Interviewer: How does a nanobody grip a site where leucines lie among charged side chains and exposed loop backbone? The target is an ANTAR domain-containing protein from Pseudomonas.

Target sequence: MSFNSHKKKLLDETEPLSHRASHARSCALLVAQKLGLTRDDVIELVARQTGVDLHKPQSVAELLIALADLEKVRLGQ

Starting nanobody: QVQLQESGGGTVQPGGSLKLSCSAAPELFSSLRSVGWFRQAPGQEREFVAGIRPEFGRTYYADSVKGRFTISRDNAMNAVYLQMNSVKAEDTAVYYCAAARVLVSKWTAESFAYWGQGTQVTVSS

This is the structural model for those sequences.
Amino acid sequence: MSFNSHKKKLLDETEPLSHRASHARSCALLVAQKLGLTRDDVIELVARQTGVDLHKPQSVAELLIALADLEKVRLGQ
Amino acid sequence: QVQLQESGGGTVQPGGSLKLSCSAAPELFSSLRSVGWFRQAPGQEREFVAGIRPEFGRTYYADSVKGRFTISRDNAMNAVYLQMNSVKAEDTAVYYCAAARVLVSKWTAESFAYWGQGTQVTVSS
């Protein structure tokens, strides 16, 4: 699946938090592949920049904060 | 005004070694997310040699230099190095340090905003 396909699933309010979190981690993997990093590099970067741990997100609000950061990182920001 | 400075160029025999350095002012260096070495021989386009993402320590190499060249960083010295081993005549070029404040997705010259003046490396018998 593409980044945008995983983003759509992450934003799907009919899905449980655990499934939406899995899609957020898949977004992190696709960012990592684009930039020649590992998924864990990107997850650590998101945690450093936002405070959100994508391995253990506490809420949908945290997933949305992490998604916004992933979109910036995807553009190299 | 040059914001990156290369040093360490010179003449080296085939099979020899040379170490290039690239430095910047501390404020600039701390903001760099991608640093690369490029080279240009007369009549050729500038080509990627090696790159590093300083905050991850991740390194990237052109196929022509893999196993012979090593890129590294020294954050205390605000510097990036290119160790050139087993040099060949085809390594003769002007070597440029380049950098960006973003995580570049492509290691091509147009991805980089900051450039040094270049340092000549000549491999000759």

Designer: It has to cover nonpolar surface while giving the polar groups partners. Every structure and binding effect here comes from computation, not measurement. Numbering runs sequentially along each chain, without an antibody scheme.

Interviewer: Take R53F/V102K/A109E. In the binder's CDR2, Arg53 lies against target Leu35 and Leu37 and hydrogen-bonds to the Leu35 backbone. In CDR3, Val102 meets target Gly76, while Ala109 has no stable contact. Should affinity rise or fall?

Designer: It is expected to fall. Phe53 and Lys102 keep the packing and Glu109 finds no partner, but the bond to Leu35 goes. Binder Arg33 and Leu103 also lose their bonds to the target backbone. No single substitution can be blamed.

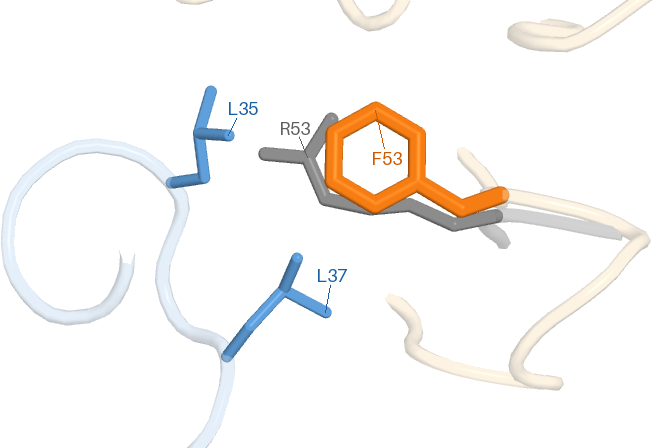
R53F is shown beside target Leu35 and Leu37, with the old side chain gray, the new one orange and target residues blue. Dashes in these pictures mark polar contacts in a single prediction; the description keeps to bonds found in a majority of the models.

Interviewer: In CDR1, Arg33 hydrogen-bonds to target Gln49 and the Gln77 backbone. Binder Tyr60 bonds to the target's Gly36 backbone, and Val104 grazes target Leu35. Does R33K/Y60W/V104L leave binding intact?

Designer: No, predicted binding is severely impaired. The nanobody cannot be placed reliably, so there are no new contacts to interpret.

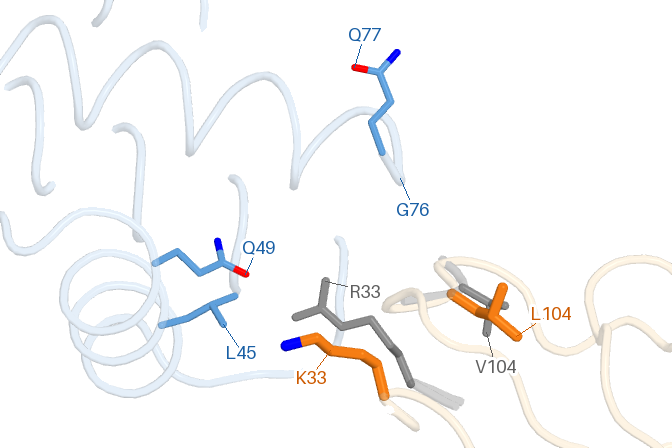
R33K and V104L appear with target Leu45, Gln49, Gly76 and Gln77.

Interviewer: Leu28, in CDR1, has no lasting contact with the target. Is the L28F variant the better binder?

Designer: No, it is predicted to be comparable. Phe28 does not engage the target either, which probably explains the indifference. The starting sequence remains the working design.

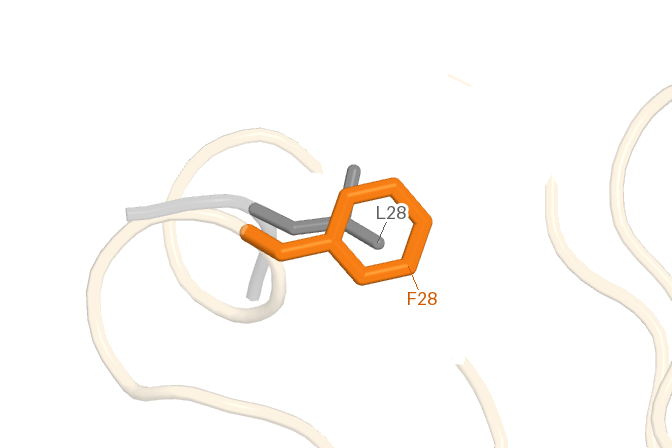
L28F is shown with no target residue near enough to draw.

Interviewer: R33Q/R58N/L103K changes Arg33 again, along with Arg58, which touches target Leu37 and forms a salt bridge with Asp41. It also replaces Leu103, which rests on target Leu35 and bonds backbone to backbone with Gly76. Enhancing or reducing?

Designer: Expected to be strongly reducing, with no dependable binding pose. Removing polar partners while putting a charge against a leucine could be costly, though these effects are not separated.

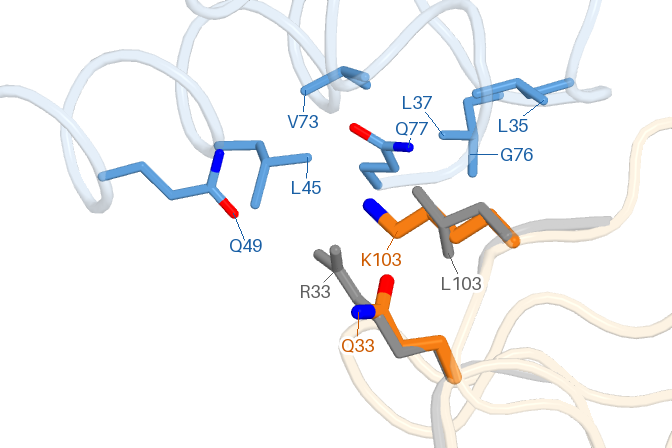
L103K and R33Q are laid onto the earlier design's pose, near target Leu35, Gln49 and Gly76.

Interviewer: R53Y/T59A/L103Y replaces Arg53 and Leu103, both against target Leu35, and Thr59, which has no steady partner. Does binding survive intact?

Designer: No, it is modelled as weaker. Tyr53 covers target Leu35 and Leu37 without the hydrogen bond, and Tyr103 leaves target Gly76 to lie on Leu35, Leu45 and Val73. Binder Tyr60 gains a bond to the Leu35 backbone, but Arg33 loses its hydrogen bonds. The rings may nudge the interface out of register.

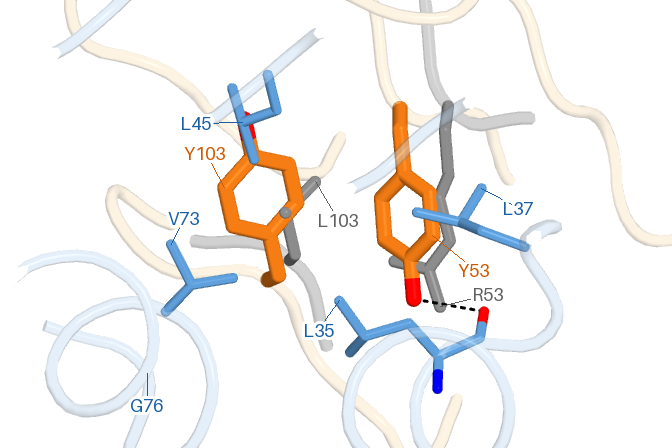
L103Y and R53Y are shown among target Leu35, Leu37, Leu45, Val73 and Gly76.

Interviewer: R33K/L103Y/A109P alters the binder's partners for target Gln49 and Gly76, plus the noncontacting Ala109. Is this variant better?

Designer: No, it is predicted to be far worse, and no trustworthy complex emerges. Lysine keeps arginine's charge but lacks its flat, hydrogen-bonding guanidinium group, which may contribute.

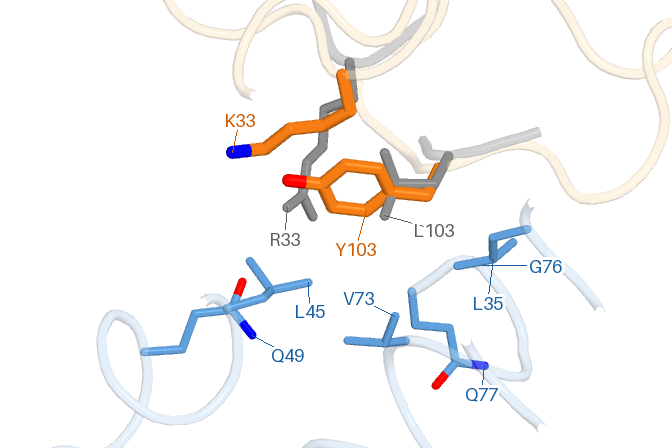
L103Y and R33K appear with target residues including Leu35, Gln49 and Val73.

Interviewer: Binder Glu55 forms a salt bridge with target Arg48, while Tyr60 and Leu103 hold the backbone of target Gly36 and Gly76, respectively. Which way does E55D/Y60F/L103W move affinity?

Designer: Sharply down, by prediction, and the pose is uncertain. Aspartate shortens the acid's reach, phenylalanine drops a hydroxyl and tryptophan adds bulk. Any of these could matter.

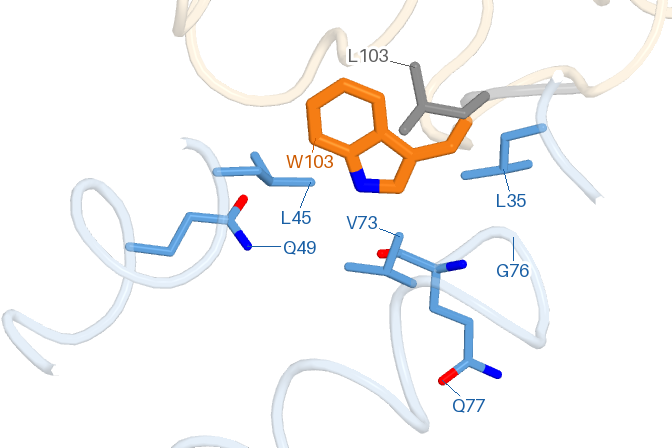
L103W is shown with target residues including Leu35, Leu45, Val73 and Gly76.

Interviewer: Consider F29Y/F56I/Y60H. Binder Phe29 has no stable contact, Phe56 lies on target Leu37, Asp41 and Leu45, and Tyr60 bonds to target Gly36. Is binding preserved?

Designer: Yes, and it is predicted to improve, so this becomes the working design. Ile56 sits along the target helix at Asp41, Glu44 and Leu45, and binder Glu55 gains packing on Leu45. His60 only brushes the target, and Tyr29 stays uninvolved. Binder Arg53 and Ser105 lose their packing on target Leu35 and Lys34, respectively. A compact branched side chain may suit the helix better than a ring, but Ile56 is not tested alone.

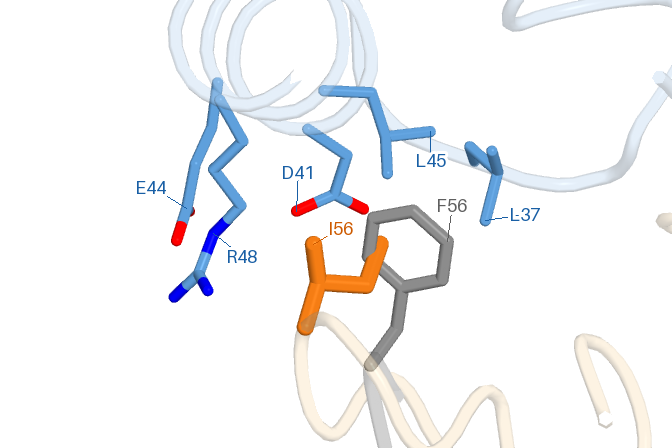
F56I appears beside target Leu37, Asp41, Glu44, Leu45 and Arg48.

Interviewer: Binder Ser105 now just skims target Lys34 and Leu35. Does S105G make a better binder?

Designer: Yes, it is predicted to be better, and it is carried forward. Glycine hardly touches those residues either, but contacts shift elsewhere. Binder Arg33 settles against target Gln49, Glu55 hydrogen-bonds to that glutamine, and Val102 reaches target Gln77, while Leu103 releases target Gly76. Glycine's small size or backbone freedom may let CDR3 reseat.

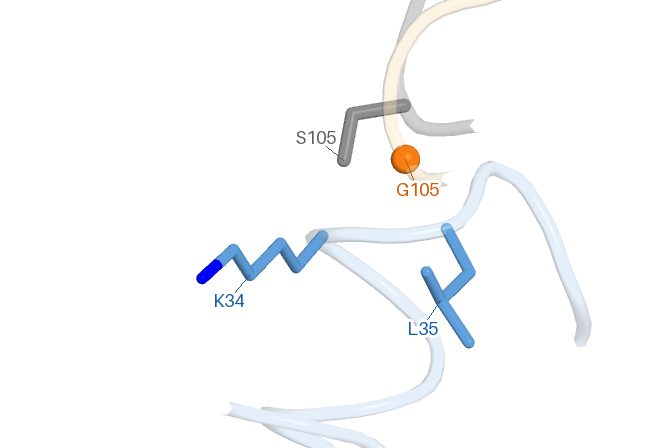
S105G is shown next to target Lys34 and Leu35.

Interviewer: Binder Arg53 still bonds to the backbone of target Leu35, Val104 grazes that residue, and Ala109 has no partner. Is R53L/V104F/A109P enhancing or reducing?

Designer: Expected to be enhancing, and all three substitutions join the working design. Leu53 trades the hydrogen bond for packing on target Leu37. Phe104 remains marginal, and Pro109 makes no steady contact. Binder Arg58 comes off target Leu37, and Leu103 off target Leu45. Leucine against leucine is a plausible nonpolar match, and proline might stiffen the loop, but the credit cannot be divided.

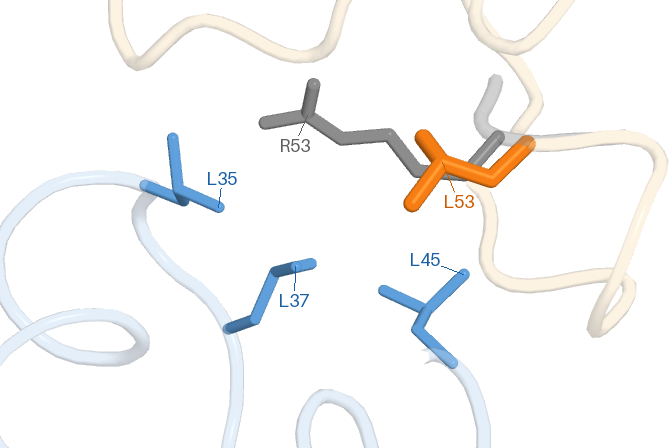
R53L appears with target Leu35, Leu37 and Leu45.

Interviewer: Binder Gly105 scarcely reaches target Lys34 and Leu35. Does G105L leave binding intact?

Designer: No, computed binding is much weaker. Leu105 does pack against both residues, so the contacts alone do not explain the loss. Since glycine also beats serine here, I infer that the loop needs either room or a backbone shape that glycine adopts easily.

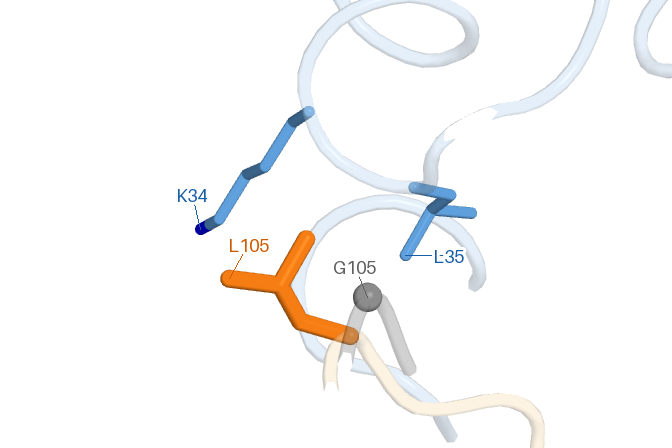
G105L is shown beside target Lys34 and Leu35.

Interviewer: In the working design, Arg33 rests on target Gln49, Leu53 on target Leu37, and Leu103 on target Leu35 and Val73. Is R33K/L53M/L103Y the better binder?

Designer: No, it is predicted to be far worse, with no reliable placement. Every variant containing Lys33 or Tyr103 has fared poorly, although always in company with other substitutions.

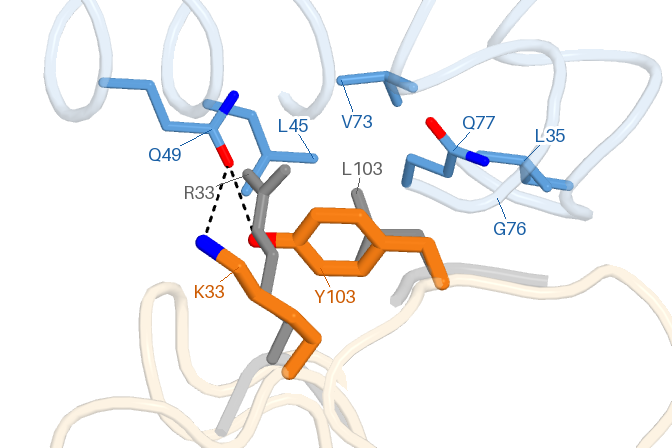
L103Y and R33K are drawn with target residues including Leu35, Leu45, Gln49 and Val73.

Interviewer: I56N/L103T/F104V changes Ile56, on target Asp41, Glu44 and Leu45, along with Leu103, on target Leu35 and Val73, and the lightly touching Phe104. Does affinity go up or down?

Designer: It is expected to drop steeply, and the binding geometry is unresolved. Asparagine and threonine are more polar than the residues they replace and probably cover the target's leucines less well. The return to Val104 could also contribute.

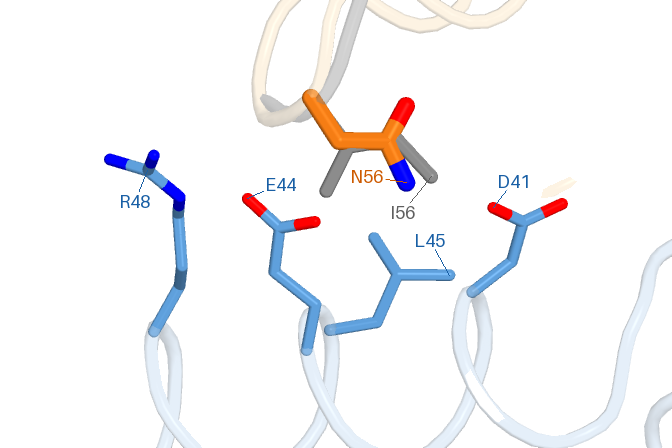
I56N is laid onto the earlier design's pose beside target Asp41, Glu44, Leu45 and Arg48.

Interviewer: Binder Arg33 meets target Gln49, Arg58 pairs with target Asp41, and Val102 lies on target Gly76 and Gln77. Does binding withstand R33F/R58V/V102L?

Designer: No, it is predicted to suffer badly, leaving no credible pose. Valine cannot form the salt bridge and phenylalanine lacks arginine's polar tip, but their shares of the loss are unknown.

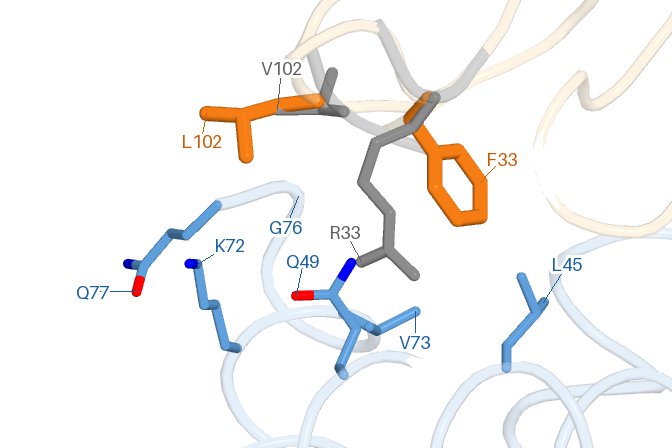
V102L and R33F are laid onto the earlier design's pose near target Gln49, Gly76 and Gln77.

Interviewer: R33W changes only the arginine lying against target Gln49. Is that variant better?

Designer: No, it is predicted to be much worse, with no settled pose. Here the effect belongs to position 33 alone. A rigid, uncharged indole may fit poorly where a flexible arginine lies.

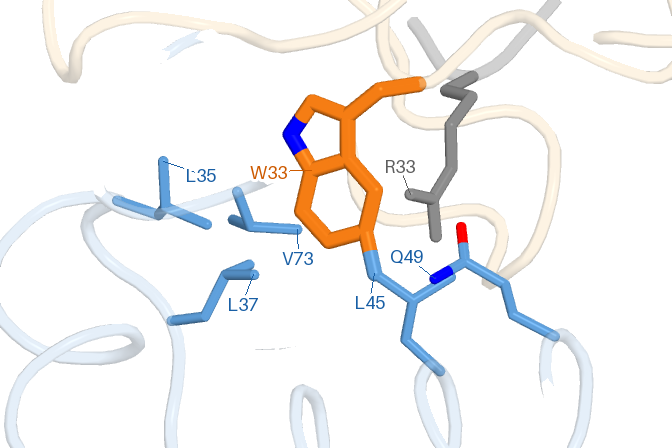
R33W is shown among target Leu35, Leu37, Leu45, Gln49 and Val73.

Interviewer: R33H puts a smaller, polar ring in place of that arginine beside target Gln49. Enhancing or reducing?

Designer: Expected to be greatly reducing, again without a dependable complex. Excess bulk therefore seems an incomplete explanation. Arginine's combination of reach, charge and guanidinium shape is probably what this position needs.

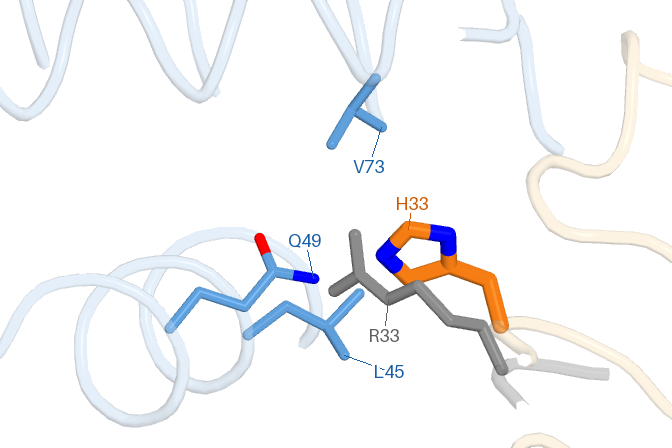
R33H appears with target Leu45, Gln49 and Val73.

Interviewer: Which design comes out best overall?

Designer: The one carrying F29Y/R53L/F56I/Y60H/V104F/S105G/A109P. It is predicted to bind far better than the start, with a confidently modelled interface.

Final sequence: QVQLQESGGGTVQPGGSLKLSCSAAPELYSSLRSVGWFRQAPGQEREFVAGILPEIGRTHYADSVKGRFTISRDNAMNAVYLQMNSVKAEDTAVYYCAAARVLFGKWTPESFAYWGQGTQVTVSS

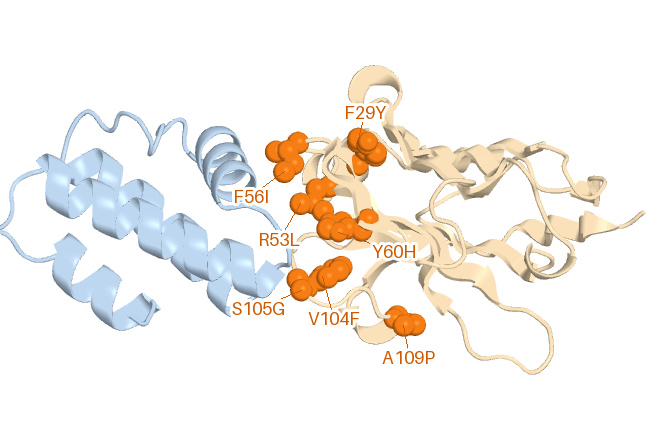
The final complex shows the target in pale blue and the binder in pale orange, with side chains that differ from the start as orange spheres.

Interviewer: So what does this target want from a binder?

Designer: The predictions favor moderately sized aliphatic side chains: Leu53 on target Leu37, Ile56 along the target helix at Leu45, Leu103 on target Leu35 and Val73, and Val102 on target Gly76 and Gln77. Among them sit polar partners, with Arg33 against target Gln49, Glu55 hydrogen-bonding to target Arg48 and Gln49, and Arg58 forming a salt bridge with target Asp41.

The clearest preferences, backed by single substitutions, are for arginine at binder position 33 and glycine at 105. Combined substitutions argue more tentatively against aromatic rings at 53 and 103, polar residues at 56 and 103, and giving up Arg58. The predictions also warn against adding bulk just to gain contact, since Leu105 touches more of the target and fares far worse.